Q: What are the two sequences?

A: The target is a stage 0 sporulation protein A homolog from Bacillota, possibly a single domain: MADKILVVDDEKEIADLVALYLENENYQVFKYYNGMDALRCIEQEDLDLAILDIMLPDISGLTLCRKIREKYTQEHAAADEDVIVHSGLVLNARTHECFLNEKPLSLTPTEFSILLILCRSKGEVVSSEELFHQIWKDEYYSKNNNTITVHIRHLRAKMGDSFEHPKYIKTVWGCGYKIENDC

The starting binder is a nanobody, numbered sequentially rather than by an antibody scheme: QVQLVESGGGSVQAGGSLRLSCAASGSTDSINLMAWFRQAPGKGREGVAVIGINPRYADAVKGRFTISQDNAKNTLYLQMNSLKPEDTAMYYCAALVLIPFGGGFRLGLYQIYWGQGTQVTVSS

Folding the sequences together gives this model.
């Protein structure tokens, strides 16, 4: 399932560049150049991410942000799975606790997030770009060309997972990473 | 606060090559994407190439231009090969900073920073 991303900027060259970057990463991109078209899209689609310019000509980007938050606050009522179990691996998304074969793993927040995303992806490949985007939406940004690769290496070491005999995190060359569906 | 300074522009005959550089300074750790734009005389500014984790290119330059960056030097590059007269333009370096905005729904705002530009002229 492709993530649905809204990009809004009245400066067409900027909106086009952002959409260009995103479209080659298996996203469904909705690109608009004004706030009214963006509002229509927000009402019609279940969006996963919105990237907005603050200074739109017809509707303030901040007003648009407020309307988006109102829609999704009202629609986010159902509880998601707080605990994920996968072949001896137990993650608690609420407490950020992780156990492997009944022993606690001491993961950094980034390592925990990677593991959680891969587990929730139910055997599908998740690219480094997708991992990057999902992790740094609500947190302090850090930029590094090898950021995901480094964290995967550390995560594998903590899990006792190896390149030669991967039990959990598998690399799909040219595509990304996955954790096989446990079923 | 990000400051960008371009260099490497000049004049070249069709079929030739140039390499543009863009030195970034200031709050460079906050940059999410870097890009090259260009503006030909009498035309609107257009995106040429963008790089975050992976590079992406406008159709008009695919296979001829290569965007790259050196994080140790905070420098963005554009290698331009097989240049054509229609590549004649002022080339601008840009940096895009995404600002996370909100909790439950994933929402980003962005700030863009521009360089002053460097001229590329391709003669027949």
């Amino acid at each position: 399932m492709a993530d649905k991303i809204l990009v809004v900027d009245d400066e067409k060259e900027i909106a086009d560049l952002v959409a260009l970057y995103l479209e080659n990463e298996n996203y469904q991109v909705f690109k608009y150049y004004n706030g009214m078209d963006a509002l229509r899209c927000i009402e019609q689609e279940d969006l996963d991410l919105a990237i907005l310019d603050i200074m739109l000509p017809d509707i303030s980007g901040l007003t648009l942000c407020r309307k988006i938050r109102e829609k999704y606050t009202q629609e986010h009522a159902a509880a998601d799975e707080d605990v994920i179990v996968h072949s001896g691996l137990v993650l608690n998304a609420r407490t950020h606790e992780c156990f492997l074969n009944e022993k606690p793993l001491s993961l950094t927040p980034t390592e925990f997030s990677i593991l959680l995303i891969l587990c929730r992806s139910k055997g599908e490949v998740v690219s480094s770009e997708e991992l990057f985007h999902q992790i740094w939406k609500d947190e302090y940004y850090s930029k590094n060309n090898n950021t995901i690769t480094v964290h995967i290496r550390h995560l594998r070491a903590k899990m006792g997972d190896s390149f030669e005999h991967p039990k959990y995190i598998k690399t799909v060359w040219g595509c990304g990473y996955k954790i096989e569906n446990d079923c | 606060q990000v400051q960008l300074v371009e260099s490497g522009g000049g004049s070249v005959q069709a079929g030739g090559s140039l390499r543009l550089s863009c030195a970034a300074s200031g709050s460079t750790d906050s940059i999410n994407l870097m890009a090259w734009f260009r503006q030909a005389p009498g035309k609107g500014r257009e995106g040429v190439a963008v790089i975050g984790i992976n590079p992406r290119y406008a159709d008009a330059v695919k296979g001829r231009f290569t965007i790259s960056q050196d994080n140790a030097k905070n420098t963005l590059y554009l290698q331009m090969n097989s240049l054509k007269p229609e590549d004649t333009a002022m080339y601008y370096c840009a940096a895009l900073v995404l600002i996370p905005f909100g909790g439950g729904f994933r929402l980003g705002l962005y700030q863009i920073y521009w360089g002053q530009g460097t001229q590329v002229t391709v003669s027949s």

Q: Where does the binder sit?

A: Its CDR3 runs along the target strand containing A50 and L52, while CDR1, CDR2 and framework residues cover the target helix bearing I14, L17 and Y21. All structures and outcomes here are computed, so experiments might disagree.

Q: Suppose the binder gets G to L at position 52 and F to Y at position 101. What happens?

A: Binding would likely weaken sharply. Originally, G52 in CDR2 grazes target Y21, and F101 in CDR3 rests against target C65. The mutant has no reliable pose, so neither substitution can be singled out, and both are dropped.

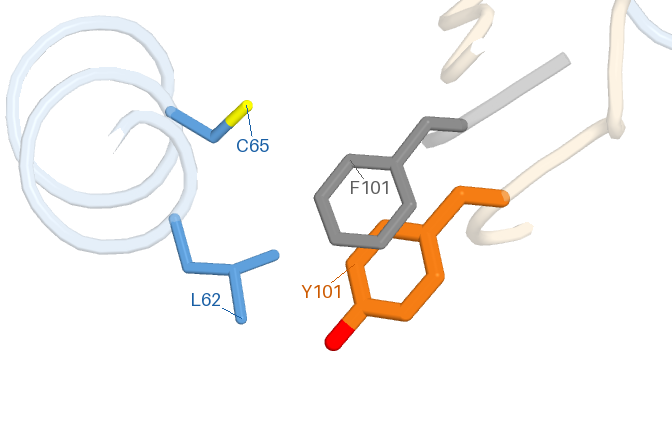
F to Y at position 101, overlaid on the earlier pose near target L62 and C65, with the old side chain gray, the new orange and target residues blue. Each close-up shows one of several predicted models, with close polar atoms joined by dashes; the text follows the consensus of the predictions, so the two can differ.

Q: Is G to L at position 108 an upgrade?

A: Yes, a predicted upgrade, and it is kept. This CDR3 residue retains its backbone hydrogen bonds to target A50 and L52 and now also contacts L49 and I51. Leucine probably covers hydrophobic surface that glycine leaves bare.

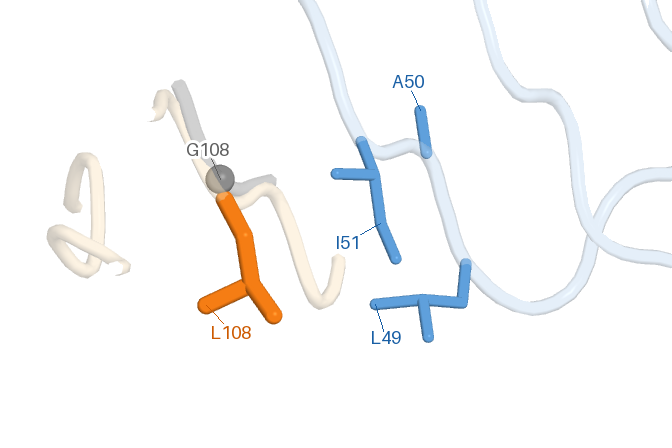
G to L at position 108 near target L49, A50 and I51, with the old binder overlaid on the new pose.

Q: Weaker or stronger with L to I at position 109?

A: Stronger, by prediction, so it stays. Leucine touches target L52 and I54, isoleucine only I54, so contacts don't explain the gain. Isoleucine's preference for extended backbone may suit this stretch of CDR3.

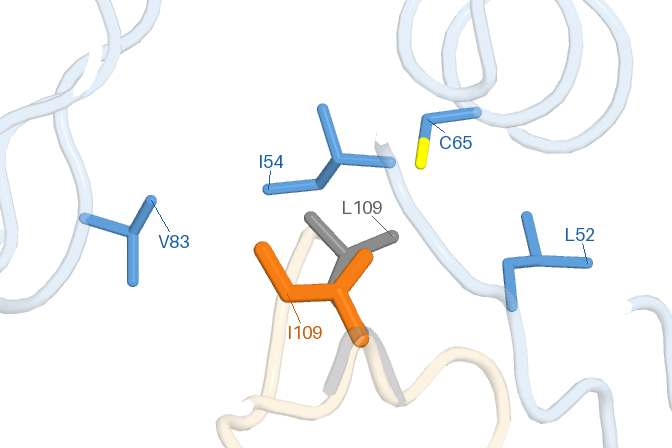
L to I at position 109, with target L52, I54, C65 and V83.

Q: What if F to L at position 101 comes with Y to K at position 110?

A: Binding would likely improve, and both carry forward. Binder residue 101 leaves target C65, keeps V83, and gains V85 and a backbone hydrogen bond to R69. At binder position 110, tyrosine's hydrogen bond to target D9 becomes a salt bridge, and a backbone bond to L52 appears. Either substitution could be responsible.

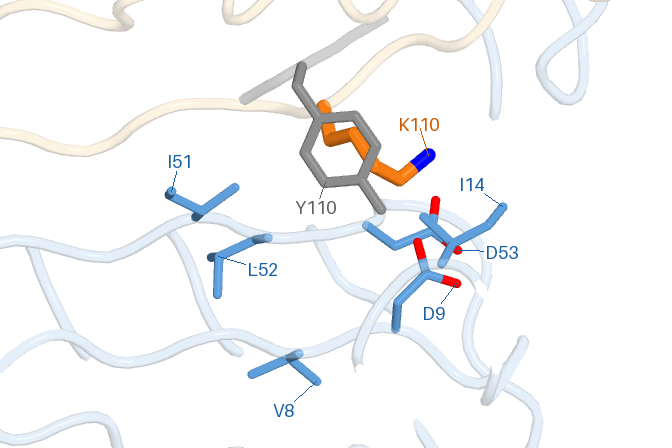
Y to K at position 110, with target V8, D9, I14, I51, L52 and D53.

Q: Is L to G at position 108 an upgrade?

A: No, a predicted downgrade, so leucine stays. The backbone bonds to target A50 and L52 survive, but contact with L49 and I51 goes, supporting the idea that the side chain's packing matters.

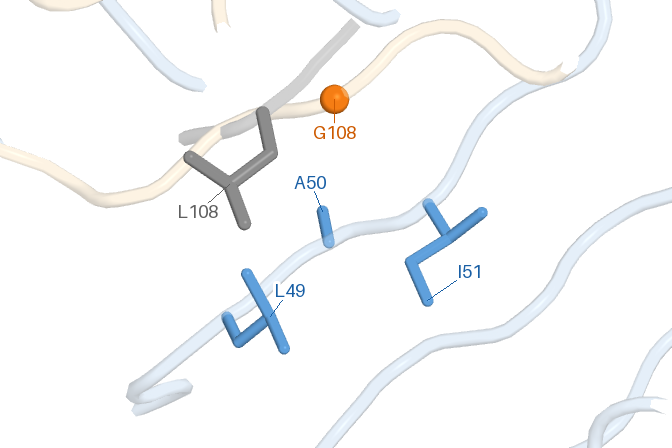
L to G at position 108, with target L49, A50 and I51.

Q: Weaker or stronger with S to Y at position 30?

A: Neither, in the prediction. This CDR1 serine only brushes target E97, and tyrosine finds no lasting partner, suggesting a peripheral position. Serine remains.

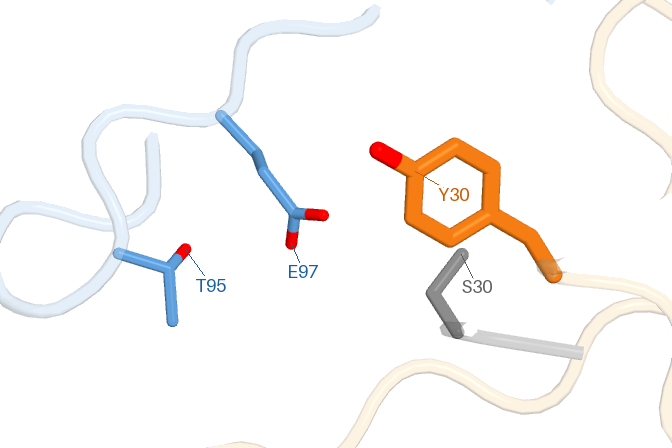
S to Y at position 30, with target T95 and E97.

Q: Suppose G to N at position 102 joins Y to V at position 113. What follows?

A: Binding would probably weaken greatly, and both are discarded. In CDR3, residue 102 goes from skimming target R69 and D80 to skimming R69, E81 and D82, while residue 113 loses target F99. Binder R56 also loses its hydrogen bond to target E23's backbone. Lost aromatic packing or lost glycine flexibility could be responsible.

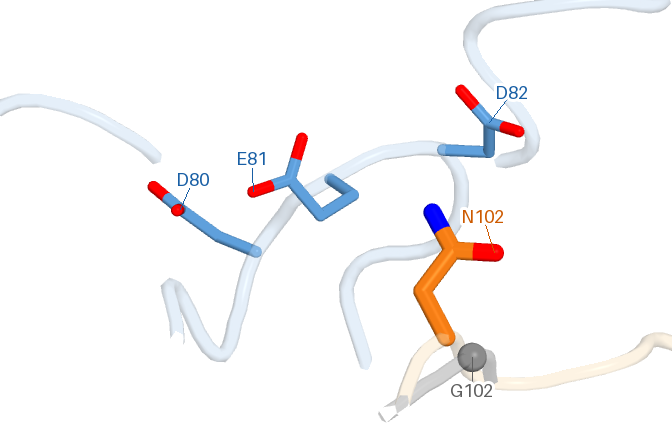
G to N at position 102, with target D80, E81 and D82.

Q: Is L to W at position 33 with R to L at position 106 an upgrade?

A: No, a computed downgrade, and neither is kept. In CDR1, tryptophan adds target V18 to the Y21 contact. Binder residue 106 trades target L49 and its backbone bond with A50 for C65 and I68. The pose shifts, and binder F105, L107 and K110 each lose a contact, so disturbed strand pairing may outweigh the new packing.

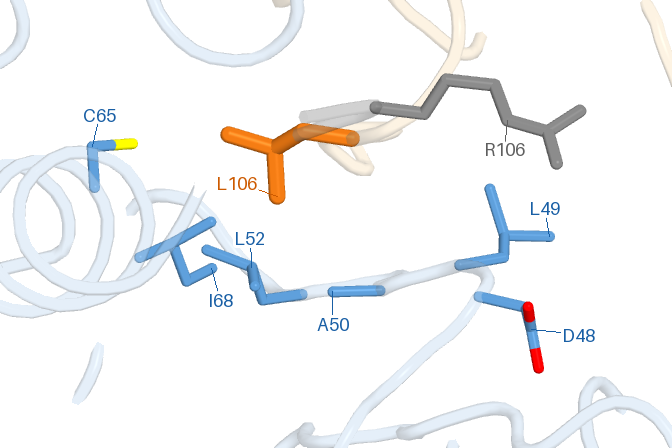
R to L at position 106, with target D48, L49, A50, L52, C65 and I68.

Q: Weaker or stronger with G to F at position 52?

A: Far weaker, by prediction, with no dependable pose, so glycine stays. Both mutants enlarging this residue fare badly, suggesting little room beside target Y21, or a backbone shape that needs glycine.

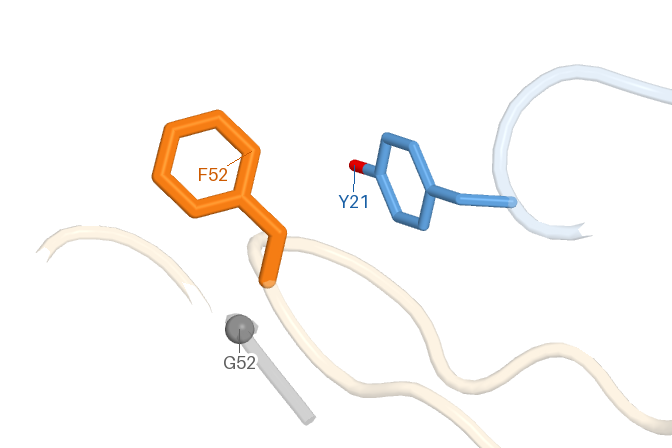
G to F at position 52, with target Y21.

Q: What would V to I at position 50 plus G to S at position 103 do?

A: Binding would probably drop steeply, and both are rejected. Binder V50 in CDR2 nestles against target L17, L20 and Y21, while G103 in CDR3 grazes target T73. The mutant has no trustworthy pose; crowding at either position is possible.

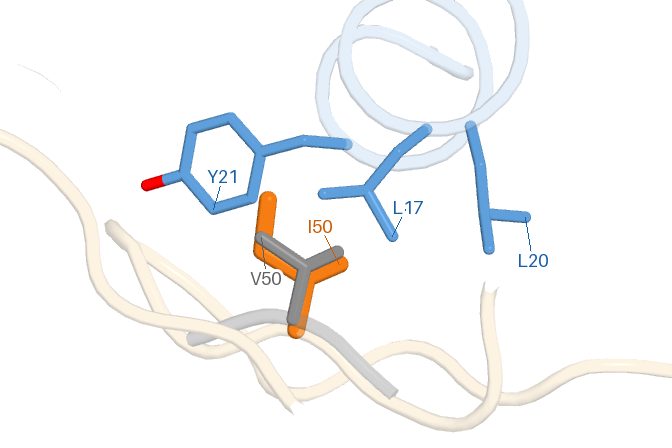
V to I at position 50, overlaid on the earlier pose near target L17, L20 and Y21.

Q: Is V to A at position 50 an upgrade?

A: No, a modelled downgrade. Alanine keeps target L17 but loses L20 and Y21, probably underfilling this hydrophobic patch, though binder K110 gains a salt bridge to target D53. Valine stays.

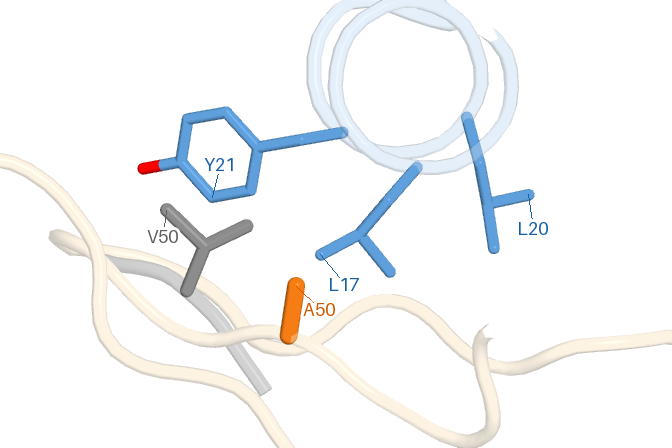
V to A at position 50, with target L17, L20 and Y21.

Q: Weaker or stronger with R to Q at position 56 and A to V at position 58?

A: Stronger, by prediction, making this the best design so far. In CDR2, arginine touches target L20 and Y21 and bonds to E23's backbone; glutamine touches Y21 and hydrogen-bonds to N24. Binder residue 58 grazes target L20, and as valine also L17. The pose shifts, binder N54 bonds to target E25, and binder A35 leaves target L17. The new polar contacts may help, but neither substitution is tested alone.

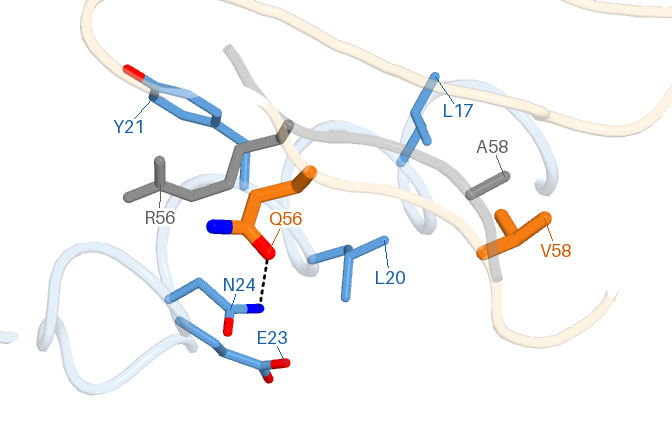
R to Q at position 56 and A to V at position 58, with target L17, L20, Y21, E23 and N24.

Q: Suppose I to R at position 53 accompanies F to I at position 105. What changes?

A: Probably little in binding, and neither is adopted. Binder residue 53 bonds to target Y21 through its backbone, which arginine can also do. Binder residue 105 keeps target I68 and Y72 and adds L47, D48 and L49, but losses at binder I99 and L107 may offset that.

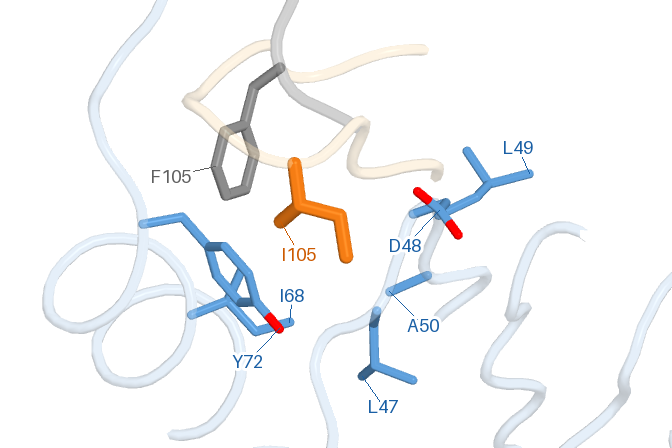
F to I at position 105 near target L47, D48, L49, A50, I68 and Y72, with the old binder overlaid on the new pose.

Q: Is K to L at position 110 an upgrade?

A: No, more of a predicted sidegrade, so lysine remains. The pose shifts, and the salt bridge to target D9 and packing with I14 and D53 disappear, leaving the backbone bond to L52. The charge therefore seems dispensable.

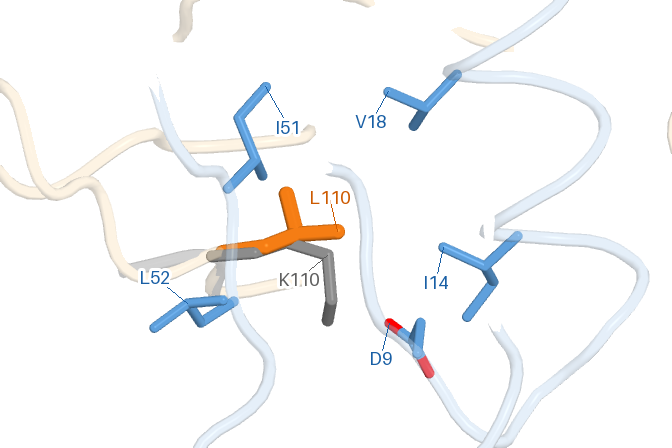
K to L at position 110 near target D9, I14, V18, I51 and L52, with the old binder overlaid on the new pose.

Q: Weaker or stronger with I to V at position 51 and L to F at position 98?

A: Neither, as computed, and they are left out. Binder residue 51 still only skims target Y21, and residue 98 in CDR3 still leans on target I51. Both remain hydrophobic, apparently doing the same jobs.

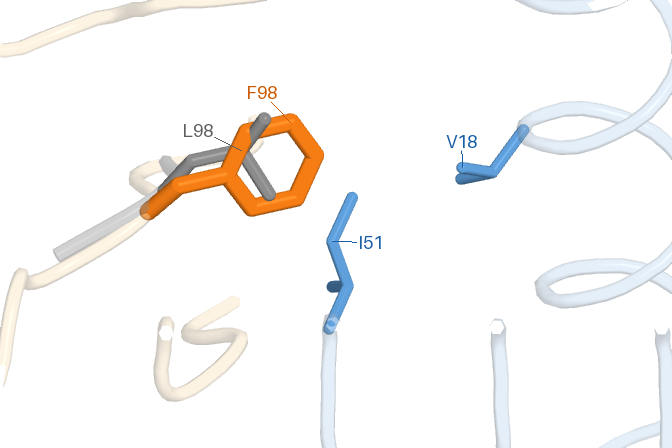
L to F at position 98, with target V18 and I51.

Q: What happens with N to T at position 54?

A: Probably little change in binding, so asparagine stays. Both CDR2 side chains hydrogen-bond to target E25, suggesting that either small donor serves.

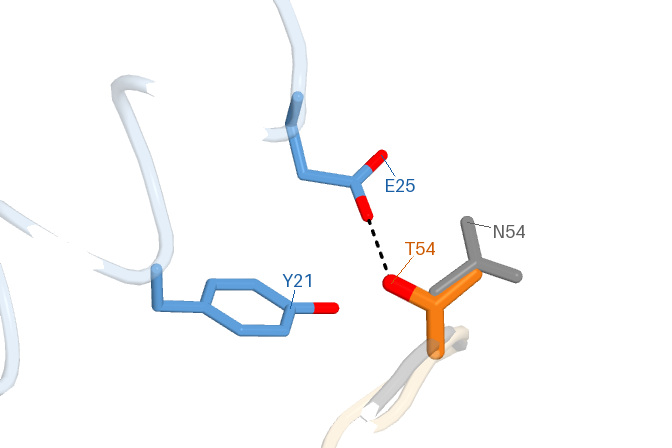
N to T at position 54, with target Y21 and E25.

Q: Which design is best overall?

A: The one carrying Q56, V58, L101, L108, I109 and K110, predicted to bind far better than the start, with a confidently modelled interface: QVQLVESGGGSVQAGGSLRLSCAASGSTDSINLMAWFRQAPGKGREGVAVIGINPQYVDAVKGRFTISQDNAKNTLYLQMNSLKPEDTAMYYCAALVLIPLGGGFRLLIKQIYWGQGTQVTVSS

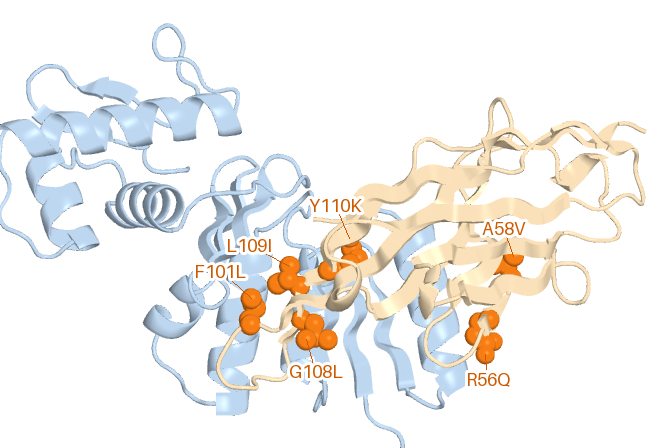
The final complex, target pale blue and binder pale orange, with side chains that differ from the start as orange spheres.

Q: What does this target want from a binder?

A: The predictions favor a CDR3 whose backbone at 106, 108 and 110 pairs with target A50 and L52. Hydrophobic side chains flank that pairing: leucine at binder 108 against target L49 and I51, isoleucine at 109 against I54, and a sizeable one at 105 against I68 and Y72. Binder position 110 tolerates lysine or leucine.

On the helix, they favor valine at binder 50 against target L17 and Y21, supported by binder L33 and F37, with neutral hydrogen-bonders at 54 and 56 facing target E25 and N24.

They disfavor bulk at binder 52, glycine at 108 and alanine at 50. The paired changes at 33 and 106, 50 and 103, and 102 and 113 are also best avoided, though the culprit in each is unknown.